A tryptophan on a helix, flanked by leucines and arginines, marks this site on an EVE domain-containing protein from Alphaproteobacteria. Our binder is a nanobody, numbered sequentially along its chain rather than by an antibody scheme. All structures and binding effects here come from computation, not experiment.

Target: MTTRYWIGVASRDHVKAAESGGFCQFRHGRTAPIRRLSTGDGVVYYSPRERMGEGAYVRAFTAIGEIRSGTAYHAEQSACFDPWRRDVDYRSANDAPIAPLLGQLSFVRENPNWGLLMRQGFFEITQTDFDAIAKAMGKRPPSPAGGVE

Starting nanobody: QVQLVESGGGLVQPGGSLRLSCAASGSIADLLGMGWYRQAPGKQRELVAHILAGGVAHYADSVKGRFTISRDNAKNTVYLQMNSLKPEDTAVYYCNEVPEGAASFGYTDPDDYGSWGQGTQVTVSS

Modelled complex:
């Protein structure tokens, strides 16, 4: 099994909740994306907006990490929403706007309909593309007040 | 919010050339992409070409090799150079921002876009 790399699409507020909880979920909690993940796979979230349907534009990659050992599980998130999840070891990284990367990303360059991939909300990318995104996200700088908090 | 004005259309014979311009009222440098669309009578509006941040351009199969999209960020203007024009290219041509989830060749969902300009008519006739 070779390591695979994935983009998920979600609003930034949902991505930050998933990052804080140490998990991923895709395409509104569907099983099929989760079943394709293997331990050690790279995952990165892209966020078009801060909040679904109404937030300010973000248009950036907002979280990045690797799939942790374990299995898919069904979570009860609300009375009407029980998403499928995998756990993730998230890196400490910055948001990275997508616009400066569009010329480098092969899923953009090689796919005239790359916008449909973003609309689907979960798709595979190359290691080269994942690494370019990871490089752009870098390492989160320490707080100006000394980072003690 | 950026206002877009299309120009450069006209009547040409088959095999002729035209250059369309899309003048923006504000900066286009920070947009993910800009596109040219066309709508012939009785047909749906379709994406003809787009140019993305970073300079990547894609074309509909029907125009590939004949049309070239370009942009000048300093002038906030996008161009469509149309060569070897055919009667099938007759349409009103529009420009717009290309949102990352909306642009696809073969179909344009009008609900993915805020508004459209008046466009510029291209007529290819002998």
């Amino acid at each position: 099994m070779t390591t695979r790399y994935w983009i998920g699409v979600a609003s930034r507020d949902h991505v930050k909740a998933a990052e804080s909880g140490g998990f991923c979920q895709f395409r509104h909690g569907r099983t099929a994306p989760i079943r394709r993940l293997s331990t050690g796979d790279g995952v990165v979230y892209y966020s078009p907006r801060e909040r679904m349907g109404e937030g300010a534009y973000v248009r950036a990659f907002t979280a990045i990490g690797e799939i942790r050992s374990g299995t898919a599980y069904h979570a009860e998130q609300s009375a009407c929403f029980d998403p499928w999840r995998r756990d993730v070891d998230y890196r400490s990284a910055n948001d990275a706007p997508i616009a400066p990367l569009l010329g480098q990303l092969s899923f953009v360059r090689e796919n005239p309909n790359w916008g449909l991939l973003m609309r689907q909300g979960f798709f595979e990318i190359t290691q080269t593309d994942f690494d370019a995104i990871a490089k752009a996200m870098g390492k989160r700088p320490p707080s100006p007040a000394g980072g003690v908090e | 919010q950026v206002q877009l004005v299309e120009s450069g259309g006209g009547l040409v014979q088959p095999g002729g050339s035209l250059r369309l311009s899309c003048a923006a009222s504000g900066s286009i440098a920070d947009l993910l992409g800009m596109g040219w669309y066309r709508q012939a009578p009785g047909k749906q509006r379709e994406l003809v070409a787009h140019i993305l941040a970073g300079g990547v351009a894609h074309y509909a199969d029907s125009v590939k090799g004949r049309f070239t999209i370009s942009r000048d960020n300093a002038k906030n203007t996008v161009y469509l150079q149309m060569n070897s024009l055919k009667p099938e290219d007759t349409a009103v041509y529009y420009c717009n921002e290309v949102p990352e989830g909306a642009a696809s060749f073969g179909y344009t969902d009008p609900d993915d876009y805020g508004s459209w300009g008046q466009g510029t008519q291209v007529t290819v006739s002998s």

The nanobody's CDR1 reaches the target's Ala99 and Leu102, CDR2 meets its Trp114, and CDR3 engages its Arg59 and Arg119. Each trial edits the incumbent, the best design so far, and is compared with it.

Trial 1 makes L32V+G54K, and computed binding goes down sharply. In the incumbent, CDR1's Leu32 rests against the target's Arg59, Ala99 and Leu102, while CDR2's Gly54 grazes target Gly103. Valine may fall short, or lysine may crowd a close approach. The variant has no reliable pose, so its new contacts are unknown.

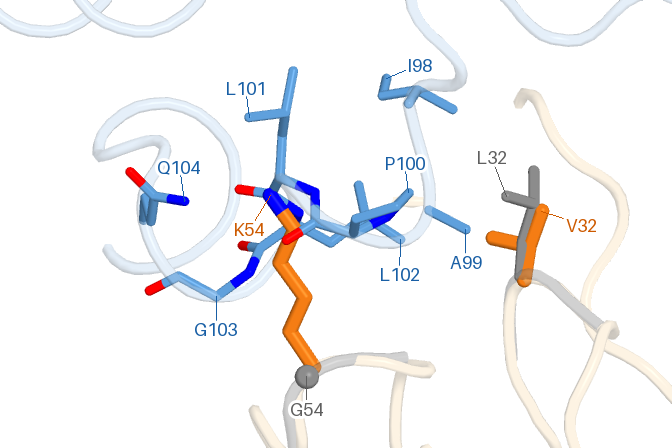
L32V+G54K near target Ala99, Leu102 and Gly103, with old side chains gray, new ones orange and target residues blue. These views use one predicted model apiece and draw its polar contacts as dashes; the text goes by what most predictions agree on, which may be fewer bonds.

Trial 2, G54D+F105I, is far inferior by the score and cannot be placed confidently. CDR3's Phe105 lies against target Pro112 and hydrogen-bonds through its backbone to target Asn113. Aromatic rings stack well on proline, which isoleucine cannot imitate, but the aspartate added near target Gly103 could equally be responsible.

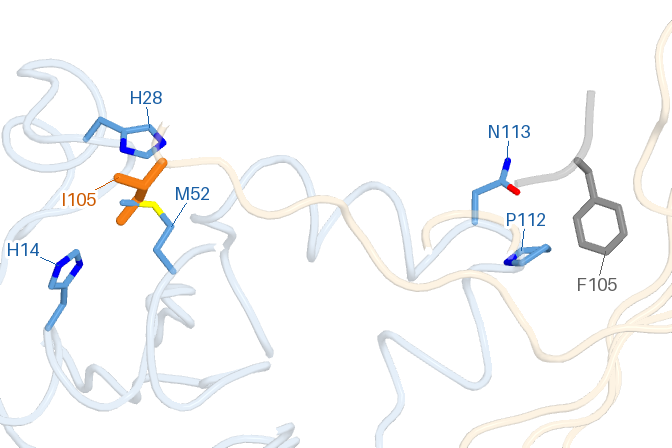
F105I beside target Pro112 and Asn113.

With V56R+A102P in trial 3, the modelled interface deteriorates severely, leaving no dependable pose. CDR2's Val56 packs against target Gly103 and Arg109, where another arginine could bring repulsion. CDR3's Ala102 only brushes target Arg119, but proline would restrict the loop's backbone.

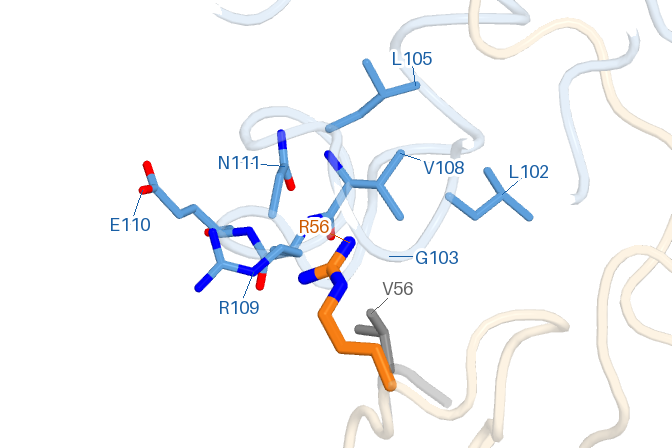
V56R near target Gly103, Val108 and Arg109.

Trial 4 introduces L52F+E97D, and computed binding falls steeply. The incumbent sets CDR2's Leu52 against target Trp114 and pairs CDR3's Glu97 with target Arg59. No clear arrangement replaces these contacts. Phenylalanine may be too bulky, or aspartate too short for the salt bridge.

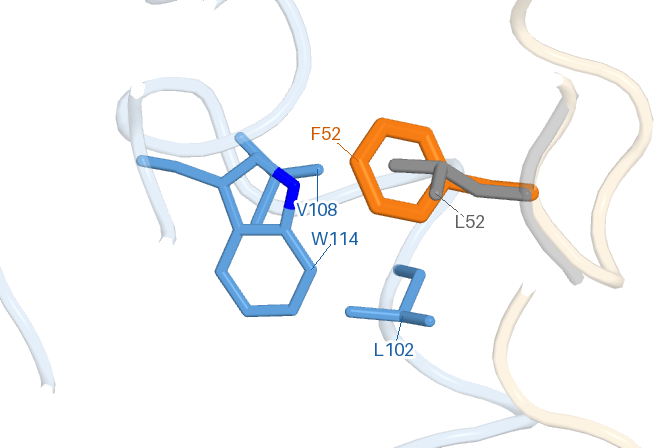
L52F among target Leu102, Val108 and Trp114.

E100W+S104D, in trial 5, proves much inferior by the score, with an uncertain pose. CDR3's Glu100 hydrogen-bonds to target Tyr46, touches Pro48 and forms a salt bridge with Arg59. Tryptophan gives up that charge and demands more room. Meanwhile, replacing the binder's Ser104 with aspartate puts a charge near the target's nonpolar Leu116.

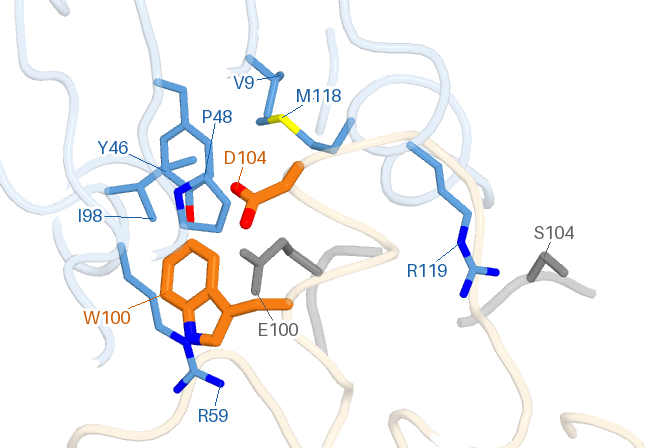
E100W+S104D with target Tyr46, Pro48 and Arg59.

Trial 6 brings G101K+T108V, and the modelled interface improves. In CDR3, Lys101 keeps the backbone hydrogen bond that glycine made to target Arg119 and adds packing against that residue. Despite their like charges, lysine and arginine can touch along their hydrocarbon stems. Binder position 108 has no persistent target contact as threonine or valine, so lysine is the likelier contributor, though it is not tested alone. Both edits enter the incumbent.

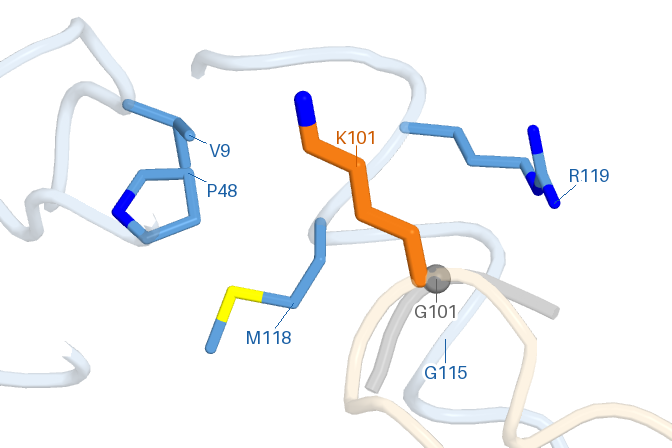
G101K near target Pro48, Met118 and Arg119.

In trial 7, L32F+D112L sends computed binding far down, and no trustworthy pose emerges. Leucine cannot maintain the salt bridge from CDR3's Asp112 to target Arg119. The ring at binder position 32 may also overfill the space between target Arg59, Ala99 and Leu102.

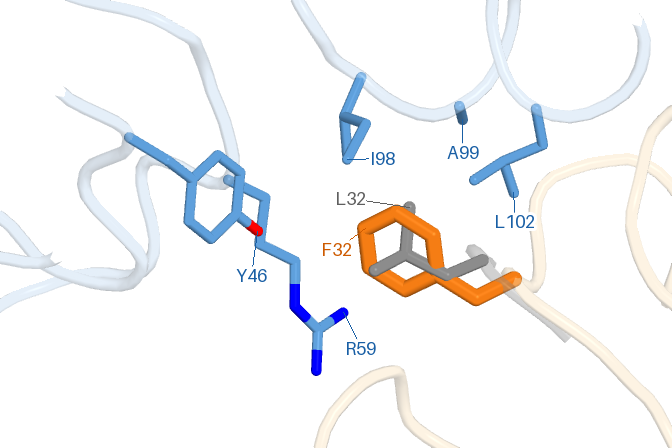
L32F facing target Arg59, Ala99 and Leu102.

Under A103E+D109R, trial 8, the modelled interface deteriorates greatly and its geometry becomes uncertain. CDR3's Ala103 nestles against target Trp114 and shares a backbone hydrogen bond with target Gly115, a close fit that may exclude glutamate. The binder's Asp109 scarcely reaches target Arg119, but reversing its charge could introduce repulsion.

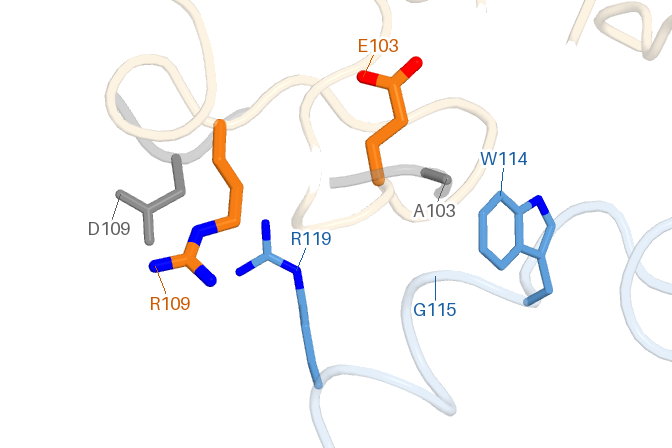
A103E+D109R with target Trp114, Gly115 and Arg119.

Trial 9 tests G54D+F105L, which is markedly inferior by the score and lacks a settled pose. Like isoleucine, leucine offers target Pro112 a nonpolar side chain without a ring. Both variants also carry the binder's Asp54, however, so we cannot conclude that the ring is essential.

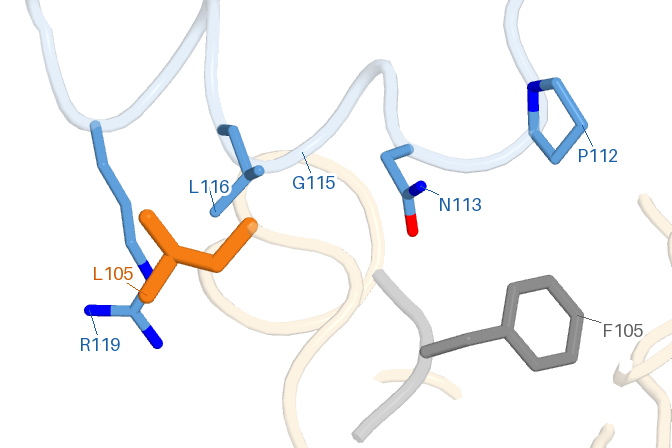
F105L near target Pro112, Asn113 and Leu116.

For A53I+E100K in trial 10, computed binding drops a long way, with no credible placement. The incumbent's Glu100 now touches target Tyr46, Trp114 and Met118, while still hydrogen-bonding to Tyr46 and pairing with Arg59. Lysine would turn that attraction into repulsion. In CDR2, isoleucine may be too large where Ala53 meets target Ala99.

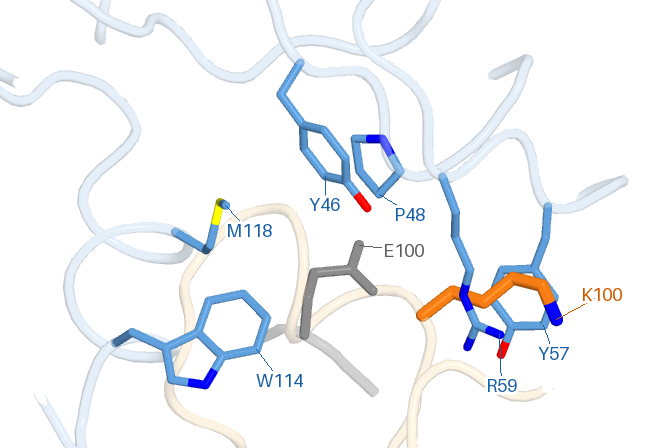
E100K near target Tyr46, Arg59, Trp114 and Met118.

Trial 11 combines L52F+S104A, and the modelled interface deteriorates badly, leaving the pose unresolved. The binder's Ser104 contacts target Asn113 and Leu116, and alanine removes only its hydroxyl. Since L52F appears in another large loss, crowding at target Trp114 is a reasonable suspicion, though unproven.

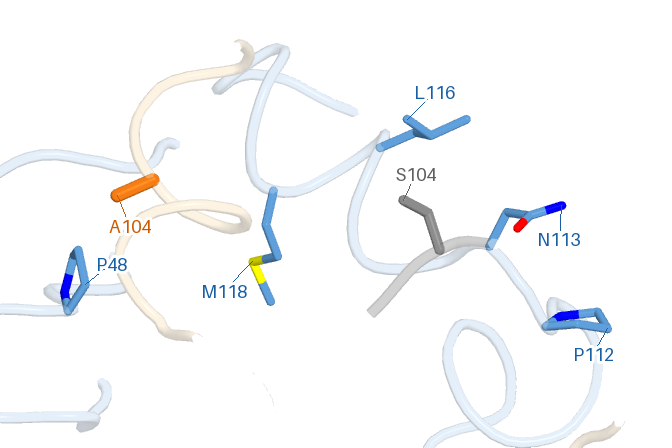
S104A beside target Asn113 and Leu116.

The pair in trial 12, H58S+A102W, is far inferior by the score. CDR2's His58 hydrogen-bonds to the backbone of target Val108 and Arg109 and leans on Pro112. Serine probably cannot span that distance, while tryptophan adds considerable bulk near target Arg119. Without a convincing pose, both explanations remain open.

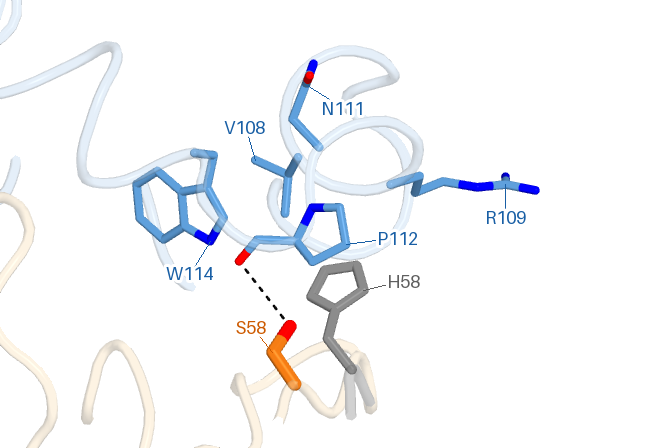
H58S near target Val108, Arg109 and Pro112.

Trial 13 makes L32Y+L52V, and computed binding goes down heavily, with no firm pose. Tyrosine enlarges the side chain facing target Ala99 and Leu102, while valine shortens the one facing target Trp114. Both larger and smaller replacements have now accompanied losses at each position, suggesting that shape matters beyond hydrophobicity.

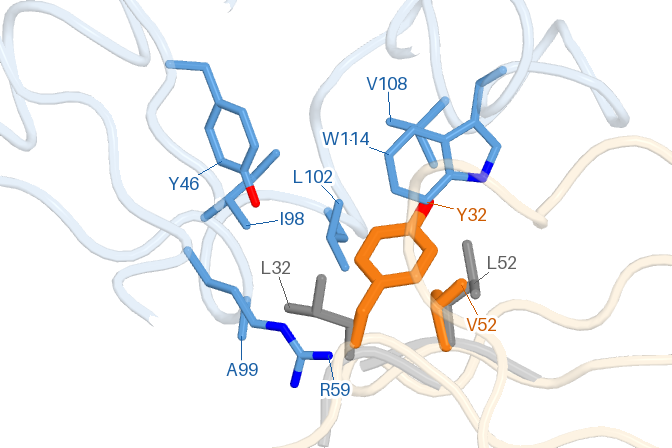
L32Y+L52V with target Ala99, Leu102 and Trp114.

With L32F+A102V in trial 14, the modelled interface deteriorates drastically, and the binder's position is unclear. Phenylalanine again replaces the leucine against target Arg59, Ala99 and Leu102, this time with the binder's Asp112 retained. Yet valine's branching could also hinder CDR3 near target Arg119.

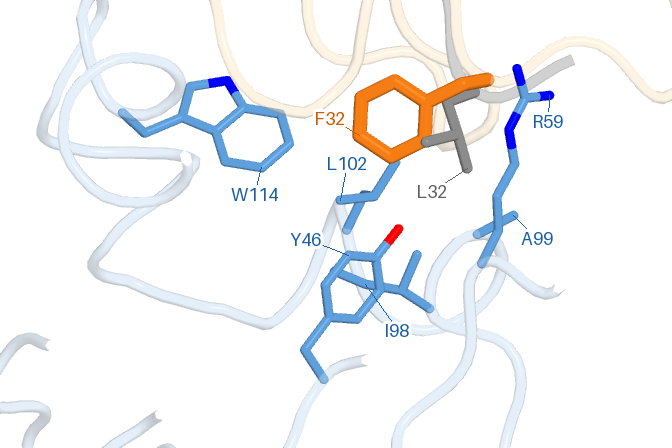
L32F near target Arg59, Ile98, Ala99 and Leu102.

Trial 15, D30S+A102G, is superior by the score. CDR1's Asp30 has no lasting target contact, and Ser30 only skims target Ala99. In CDR3, Gly102 makes a backbone hydrogen bond to target Arg119, which alanine merely brushed. Removing the methyl may let the loop settle closer, consistent with the losses that accompany proline, tryptophan and valine here. The two edits' contributions cannot be separated, and both are kept.

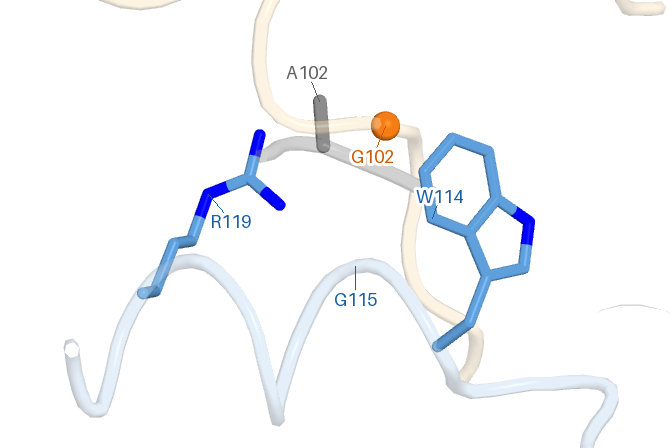
A102G beside target Trp114, Gly115 and Arg119.

The best design overall therefore carries D30S+G101K+A102G+T108V. It is far superior to the start by the score, and its interface is predicted with confidence.

Final nanobody: QVQLVESGGGLVQPGGSLRLSCAASGSIASLLGMGWYRQAPGKQRELVAHILAGGVAHYADSVKGRFTISRDNAKNTVYLQMNSLKPEDTAVYYCNEVPEKGASFGYVDPDDYGSWGQGTQVTVSS

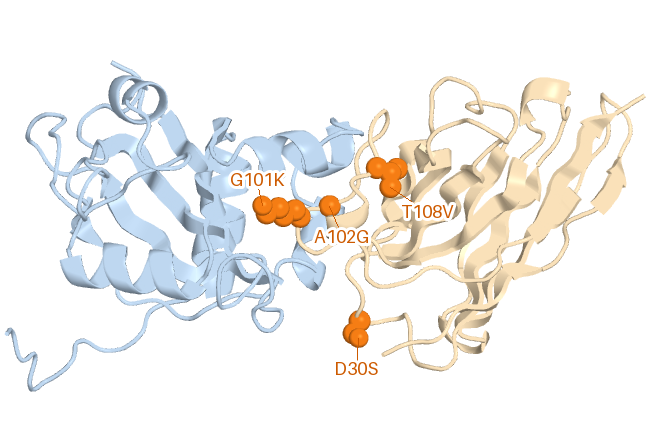
The final complex, with the target pale blue, the binder pale orange and side chains that differ from the start as orange spheres.

What does this target want? Since every edit comes paired, individual preferences are inferences. In CDR1 and CDR2, the predictions favor closely fitting nonpolar side chains: Leu32 against target Arg59, Ile98, Ala99 and Leu102, Leu52 against target Trp114, and Val56 against target Gly103 and Arg109. They also favor small residues at binder positions 53 and 54, and a histidine at 58 to reach the target's backbone.

In CDR3, they favor an acid at 100, which in the final model forms its salt bridge with target Arg49 and packs against Arg59. Target Arg119 is held by backbone hydrogen bonds from the binder's Lys101 and Gly102 and a salt bridge from its Asp112. Small residues suit binder positions 103 and 104, and Phe105 covers target Pro112 and Asn113. For predicted binding, avoid resizing the two leucines, adding bulk at 54 or 102, and removing or reversing the acidic charges that face the target's arginines.